User: The target is a DUF7426 domain-containing protein from Micrococcales, possibly just one domain of it. What site does this 63-residue minibinder face?

Target sequence: MSAADFSTWAVLPLVLTLGERTYTVAPPNVGDMGKLIACAVLGEVKLGLAEGPVPEDVQSVLDTIEPDEHPALGAAVYAEMVADDLHPTTIDRMAYYSVFYWAKGKDYADGLALLLWGREQAERAEAKQPAPKG

Starting binder: SFLTPYEELQEPIKIAKKIVEVTGDKELAIEYAEEMYDRRKDYPDVGEKGKRLFEEFIAEARQ

Model: The site is a largely helical, leucine-rich stretch of the target from K104 to R119, together with L47, G48 and L49. Binder helices 1 and 2 lie against it. All structures and changes in binding here are predictions, not measurements.

User: The first round is K14L. Binder K14, on helix 1, rests against target L49 and hydrogen-bonds to its backbone. What happens to binding?

Model: Predicted binding decreases sharply, so the starting design remains the incumbent, the best so far. L14 makes no lasting target contact, probably because its side chain cannot supply that hydrogen bond.

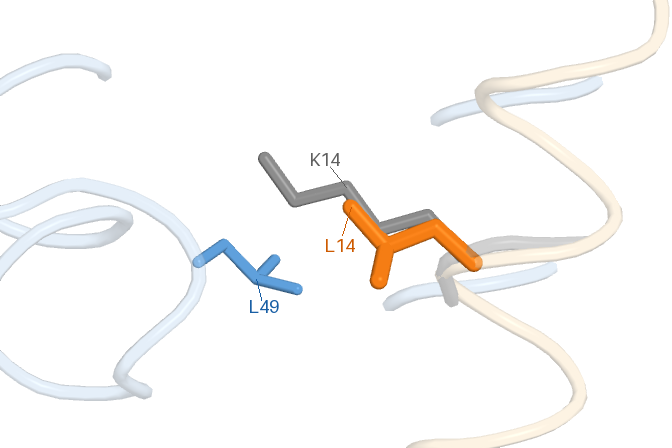
K14L beside target L49, with the old side chain gray, the new one orange and the target blue. In every panel, a dashed line is a polar contact in that particular model; the text follows the consensus of the predictions, so the two can differ.

User: Binder E11, on helix 1, forms a salt bridge with target K104, touches Y108 and sits near the like-charged E44. Is E11L deleterious to binding?

Model: No, it is predicted to be neutral, and is not kept. L11 lies against target K104 and Y108. Nonpolar contact and relief from repulsion may offset the lost salt bridge.

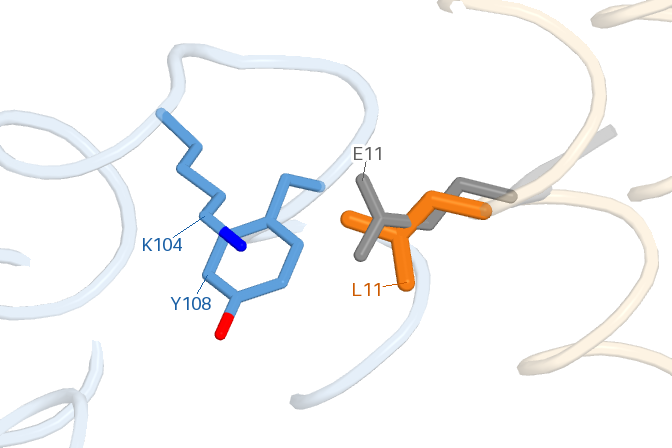
E11L with target K104 and Y108.

User: Binder K18, on helix 1, lies against target G48, L49 and L115. Compared with the incumbent, does K18Y improve binding?

Model: No, modelled binding is on a par, so K18 stays. Y18 keeps those neighbours, reaches target L47 and hydrogen-bonds to its backbone. The added contacts bring no evident benefit.

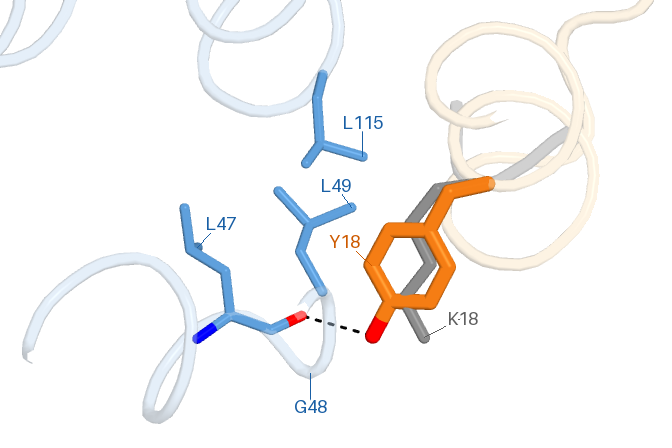
K18Y among target L47, G48, L49 and L115.

User: How is binding affected by K14W, replacing the binder lysine that bonds to the backbone of target L49?

Model: Negatively, and by a large predicted margin. The binder has no reliable placement, so its new contacts are unknown. Losing the lysine's hydrogen bond is a plausible cause.

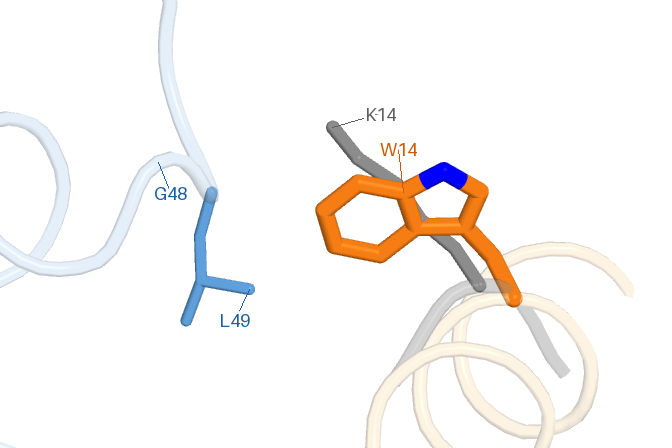
K14W with target G48 and L49.

User: Binder R40, on helix 2, forms a salt bridge with target D107. Which direction does binding move with R40E?

Model: Steeply downward in the prediction. E40 finds no stable partner on the target. Reversing the charge likely turns attraction to D107 into repulsion.

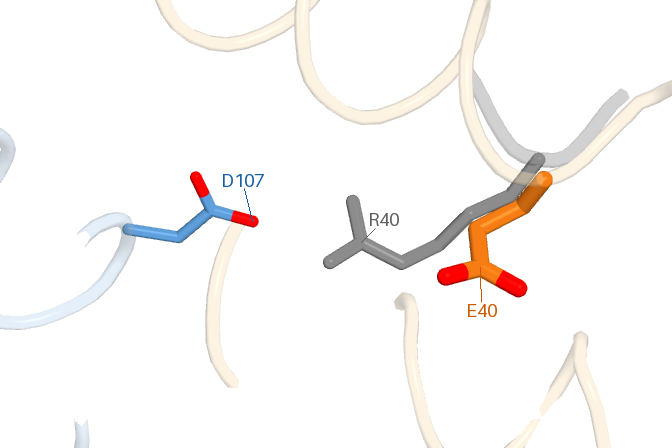
R40E with target D107.

User: Binder L28, on helix 2, touches target L114 and G118. If L28M is introduced, what happens to binding?

Model: Predicted binding increases, and this design becomes the incumbent. M28 touches the same residues, so the contacts alone do not explain the gain. Flexible, unbranched methionine may simply fit that surface better.

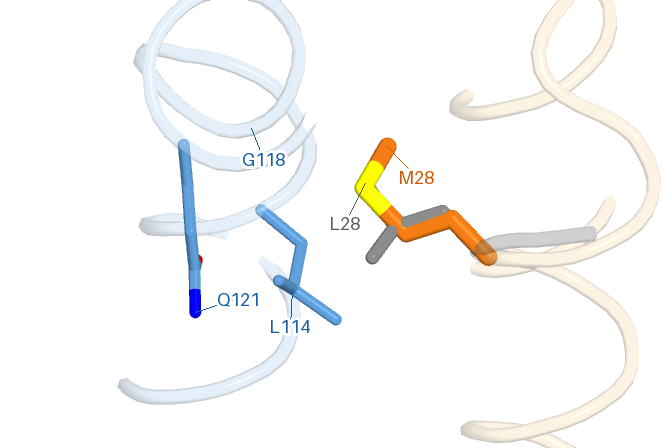
L28M with target L114, G118 and Q121.

User: In the new incumbent, binder K14 still bonds to the backbone of target L49. Is K14P deleterious?

Model: Yes, it is predicted to be strongly deleterious. P14 has no persistent target contact, and binder E11 no longer sits near target E44. Proline cannot donate the hydrogen bond and may also distort helix 1.

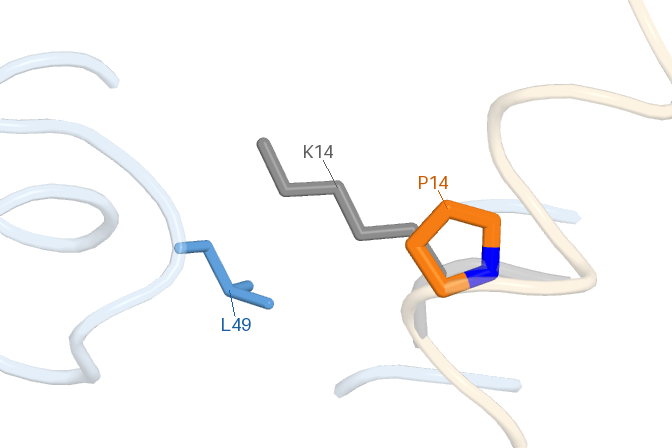
K14P with target L49.

User: This round repeats K14L, now alongside M28, again replacing the lysine bonded to target L49. Does it improve on the incumbent?

Model: No, computed binding declines greatly. L14 again fails to engage the target, which suggests that M28 cannot make up for the missing lysine.

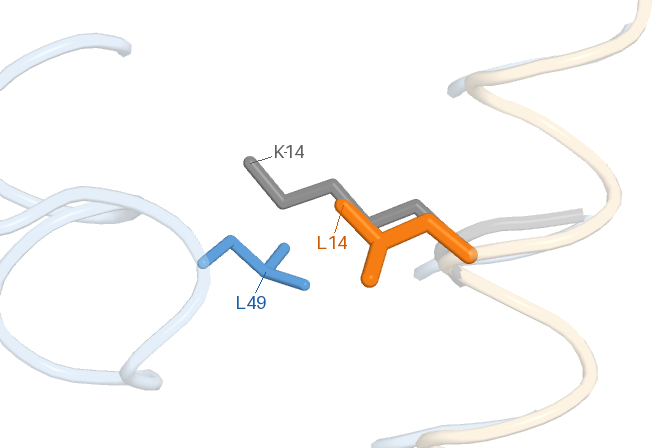
K14L in the M28 binder, with target L49.

User: Binder R39, on helix 2, forms a salt bridge with target D107. How is binding affected by R39F?

Model: Negatively, with a large predicted loss. F39 only grazes D107. The salt bridge is gone, and a bulky nonpolar ring may be poorly suited to this charged spot.

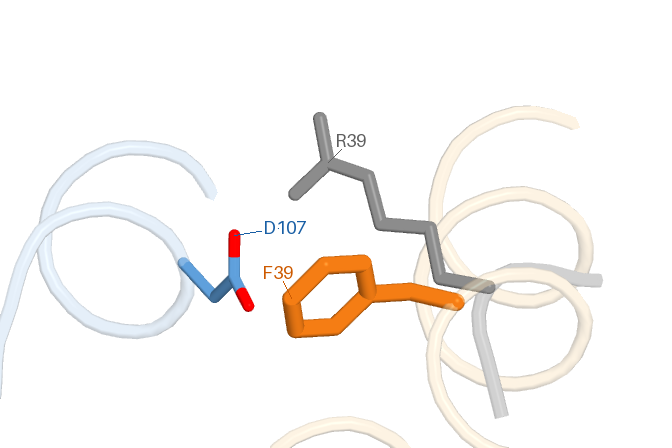
R39F with target D107.

User: Binder T23, on helix 1, only brushes target L114, L115 and R119 in the incumbent. Which direction does binding move with T23R?

Model: Upward in the prediction, making L28M/T23R the incumbent. R23 lies against target L115 and hydrogen-bonds to its backbone. Target R119 also gains contact with binder M28 and a salt bridge with binder E31. The benefit may come from both arginine's longer reach and these neighbouring interactions.

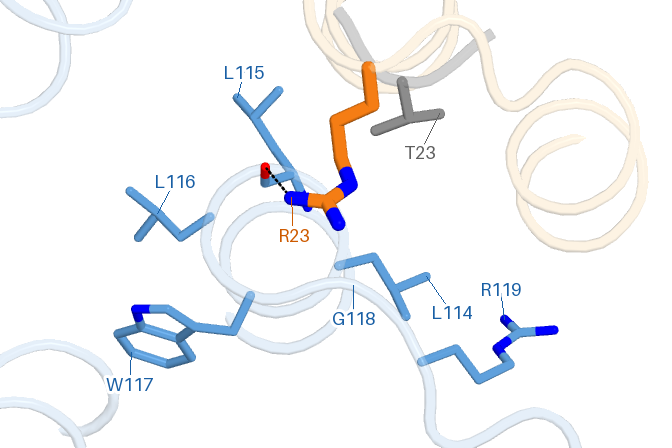
T23R with target L114, L115, L116, W117, G118 and R119.

User: Binder E11 pairs with target K104 and touches Y108. What happens to binding with E11Y?

Model: Predicted binding stays put, and so does the incumbent. Y11 rests against target K104 and Y108, perhaps trading the salt bridge for packing of similar value.

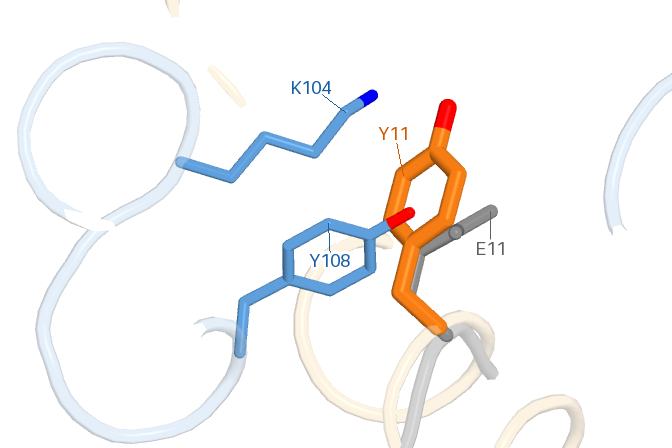
E11Y with target K104 and Y108.

User: Binder Y32, on helix 2, hydrogen-bonds to the backbone of target D107 and covers G111 and L114. Is Y32Q deleterious?

Model: Yes, severely so in the prediction. The binder's position is too uncertain to assign contacts to Q32. Glycine leaves room on a helix surface for a ring, and glutamine probably cannot both fill that space and reach the backbone.

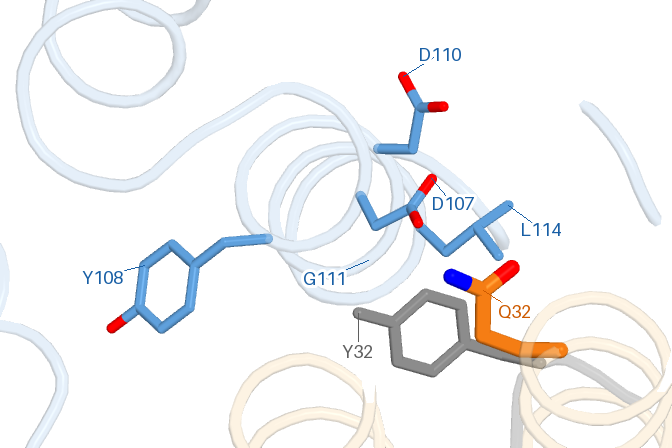
Y32Q with target D107, Y108, D110, G111 and L114.

User: R39D reverses the charge of a binder arginine paired with target D107. Does this version bind better than the incumbent?

Model: No, predicted binding is on a par, and R39 stays. D39 sits near the like-charged D107, so the contacts do not explain the tolerance. This salt bridge seems dispensable here. The earlier loss with phenylalanine may reflect its ring, or a binder that still lacked R23.

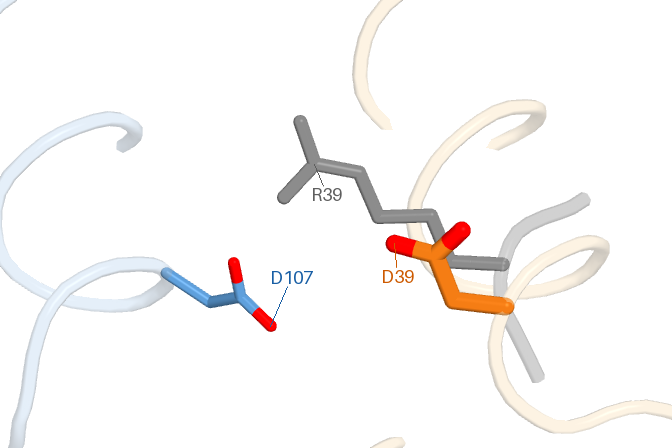
R39D with target D107.

User: How is binding affected by E11S, which shortens the binder side chain that meets target K104 and Y108?

Model: It isn't, really, according to the prediction, and the mutation is not kept. S11 touches Y108 but loses K104, suggesting that this salt bridge adds little overall.

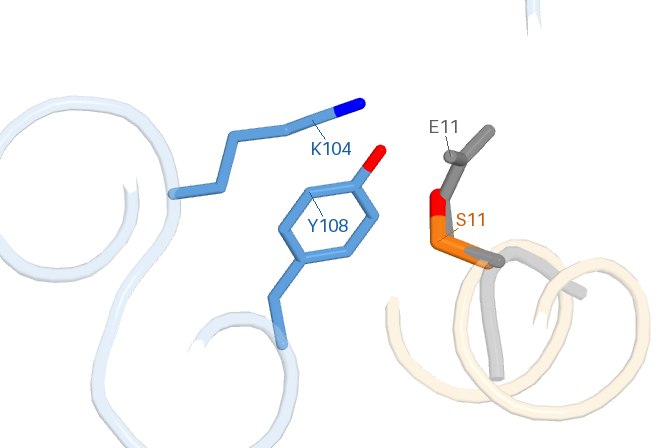
E11S with target K104 and Y108.

User: Which direction does binding move with E11W, putting a large ring in place of that glutamate beside target K104 and Y108?

Model: Nowhere; modelled binding stays flat and E11 remains. W11 contacts both residues. With leucine, tyrosine, serine and tryptophan all neutral, the position appears insensitive to size and polarity.

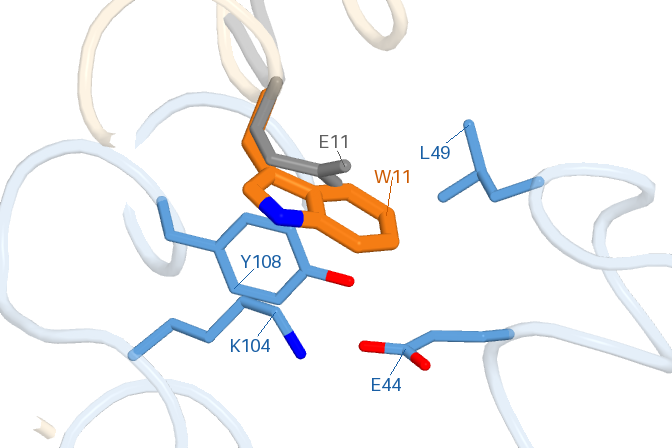
E11W with target E44, L49, K104 and Y108.

User: Binder E31, on helix 2, forms a salt bridge with target R119. What happens to binding if E31A is introduced?

Model: Predicted binding decreases greatly. A31 has no sustained target contact. Binder V22 and R23 stop packing against target L115, and binder M28 loses target R119, although R23 gains a backbone hydrogen bond to R119. The salt bridge probably helps hold this whole end of the interface in place.

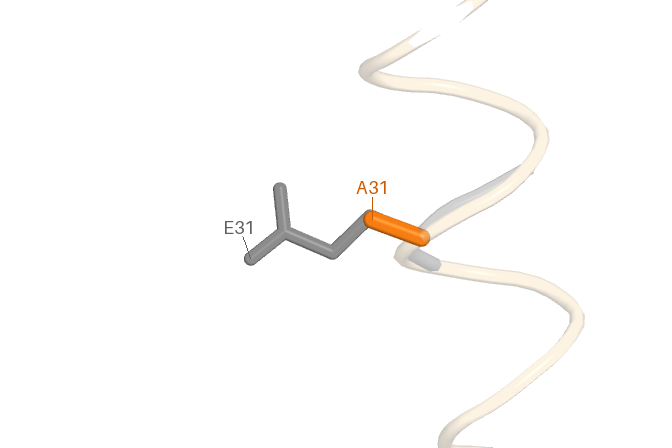
E31A, with the old binder overlaid on the new pose and no target residue near enough to draw.

User: Binder K14 touches target L49 and bonds to its backbone. Is K14D deleterious?

Model: Yes, it is predicted to be deleterious. D14 makes only glancing contact with L49, while binder R23 picks up target G118. Like the other replacements, aspartate presumably cannot reproduce lysine's long reach to a backbone carbonyl with a hydrogen-bond donor.

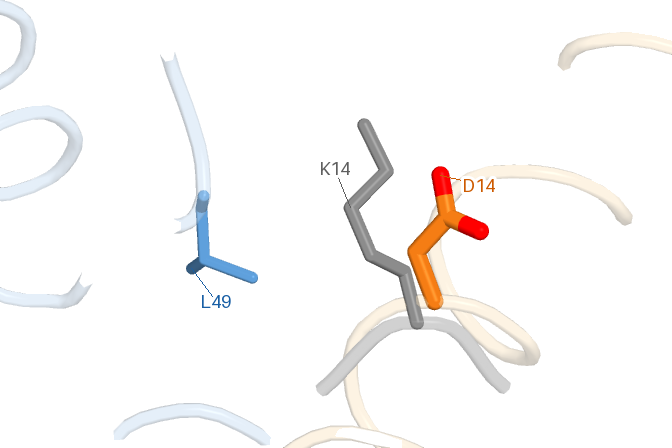
K14D with target L49.

User: Binder P12, on helix 1, has no regular contact with the target. Does P12L improve binding over the incumbent?

Model: Yes, predicted binding improves, and the mutation is carried forward. L12 settles against target D107 and Y108, likely extending the packed surface. Removing proline may also steady the helix.

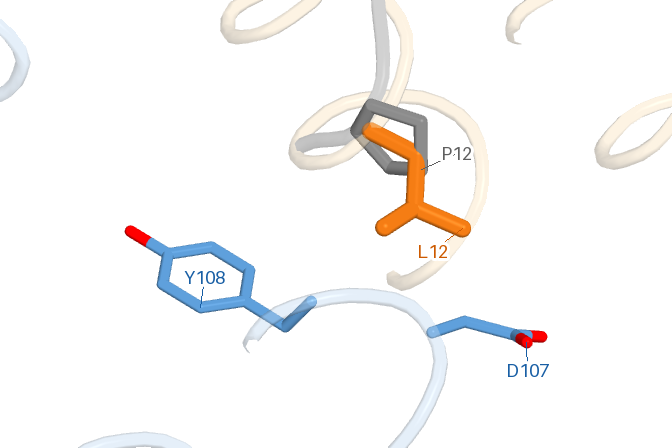
P12L with target D107 and Y108.

User: How is binding affected by R40H, replacing a binder arginine that forms a salt bridge with target D107?

Model: Hardly at all in the prediction, so R40 stays. H40 only skims D107. The bridge seems unnecessary in this design, and the loss with R40E may owe more to its negative charge, though that round used the starting binder.

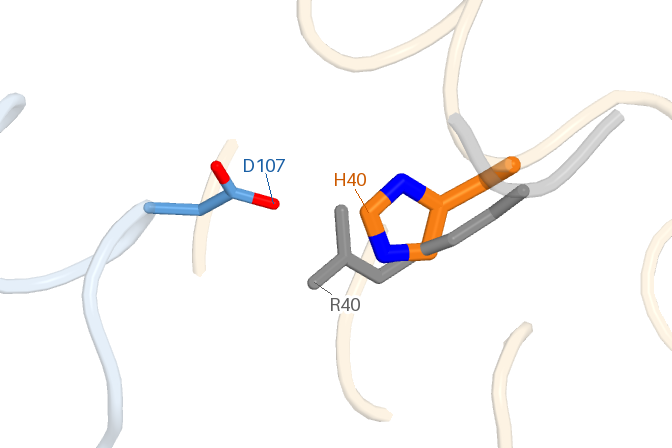
R40H with target D107.

User: Which design is best overall?

Model: The incumbent carrying P12L/T23R/L28M. It is predicted to bind far better than the start, with a confidently modelled interface.

Final binder: SFLTPYEELQELIKIAKKIVEVRGDKEMAIEYAEEMYDRRKDYPDVGEKGKRLFEEFIAEARQ

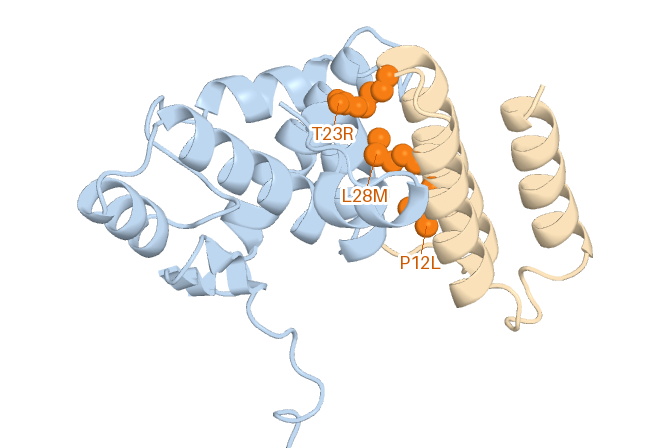
The final complex, with the target pale blue, the binder pale orange and the side chains changed by P12L/T23R/L28M as orange spheres.

User: What does this target want from a binder?

Model: The predictions favor nonpolar packing framed by well-placed polar anchors. Binder I15, K18, I19 and V22 cover the patch around target L49, L112 and L115, though of these only K18 is varied. The apparent anchors are a lysine at binder position 14 for the backbone of target L49, a tyrosine at 32 for the backbone of D107 and the surface over G111, and a glutamate at 31 for R119. Also favored are leucine at binder position 12 against target Y108, arginine at 23 reaching L115, and methionine at 28 over L114 and G118.

Binder position 11 accepts varied side chains without predicted gain, and 18 accepts tyrosine. Near target D107, later designs tolerate aspartate at binder position 39 or histidine at 40, whereas earlier ones fare much worse with phenylalanine at 39 or glutamate at 40. The predictions argue against those last two mutations, and against giving up binder K14, E31 or Y32.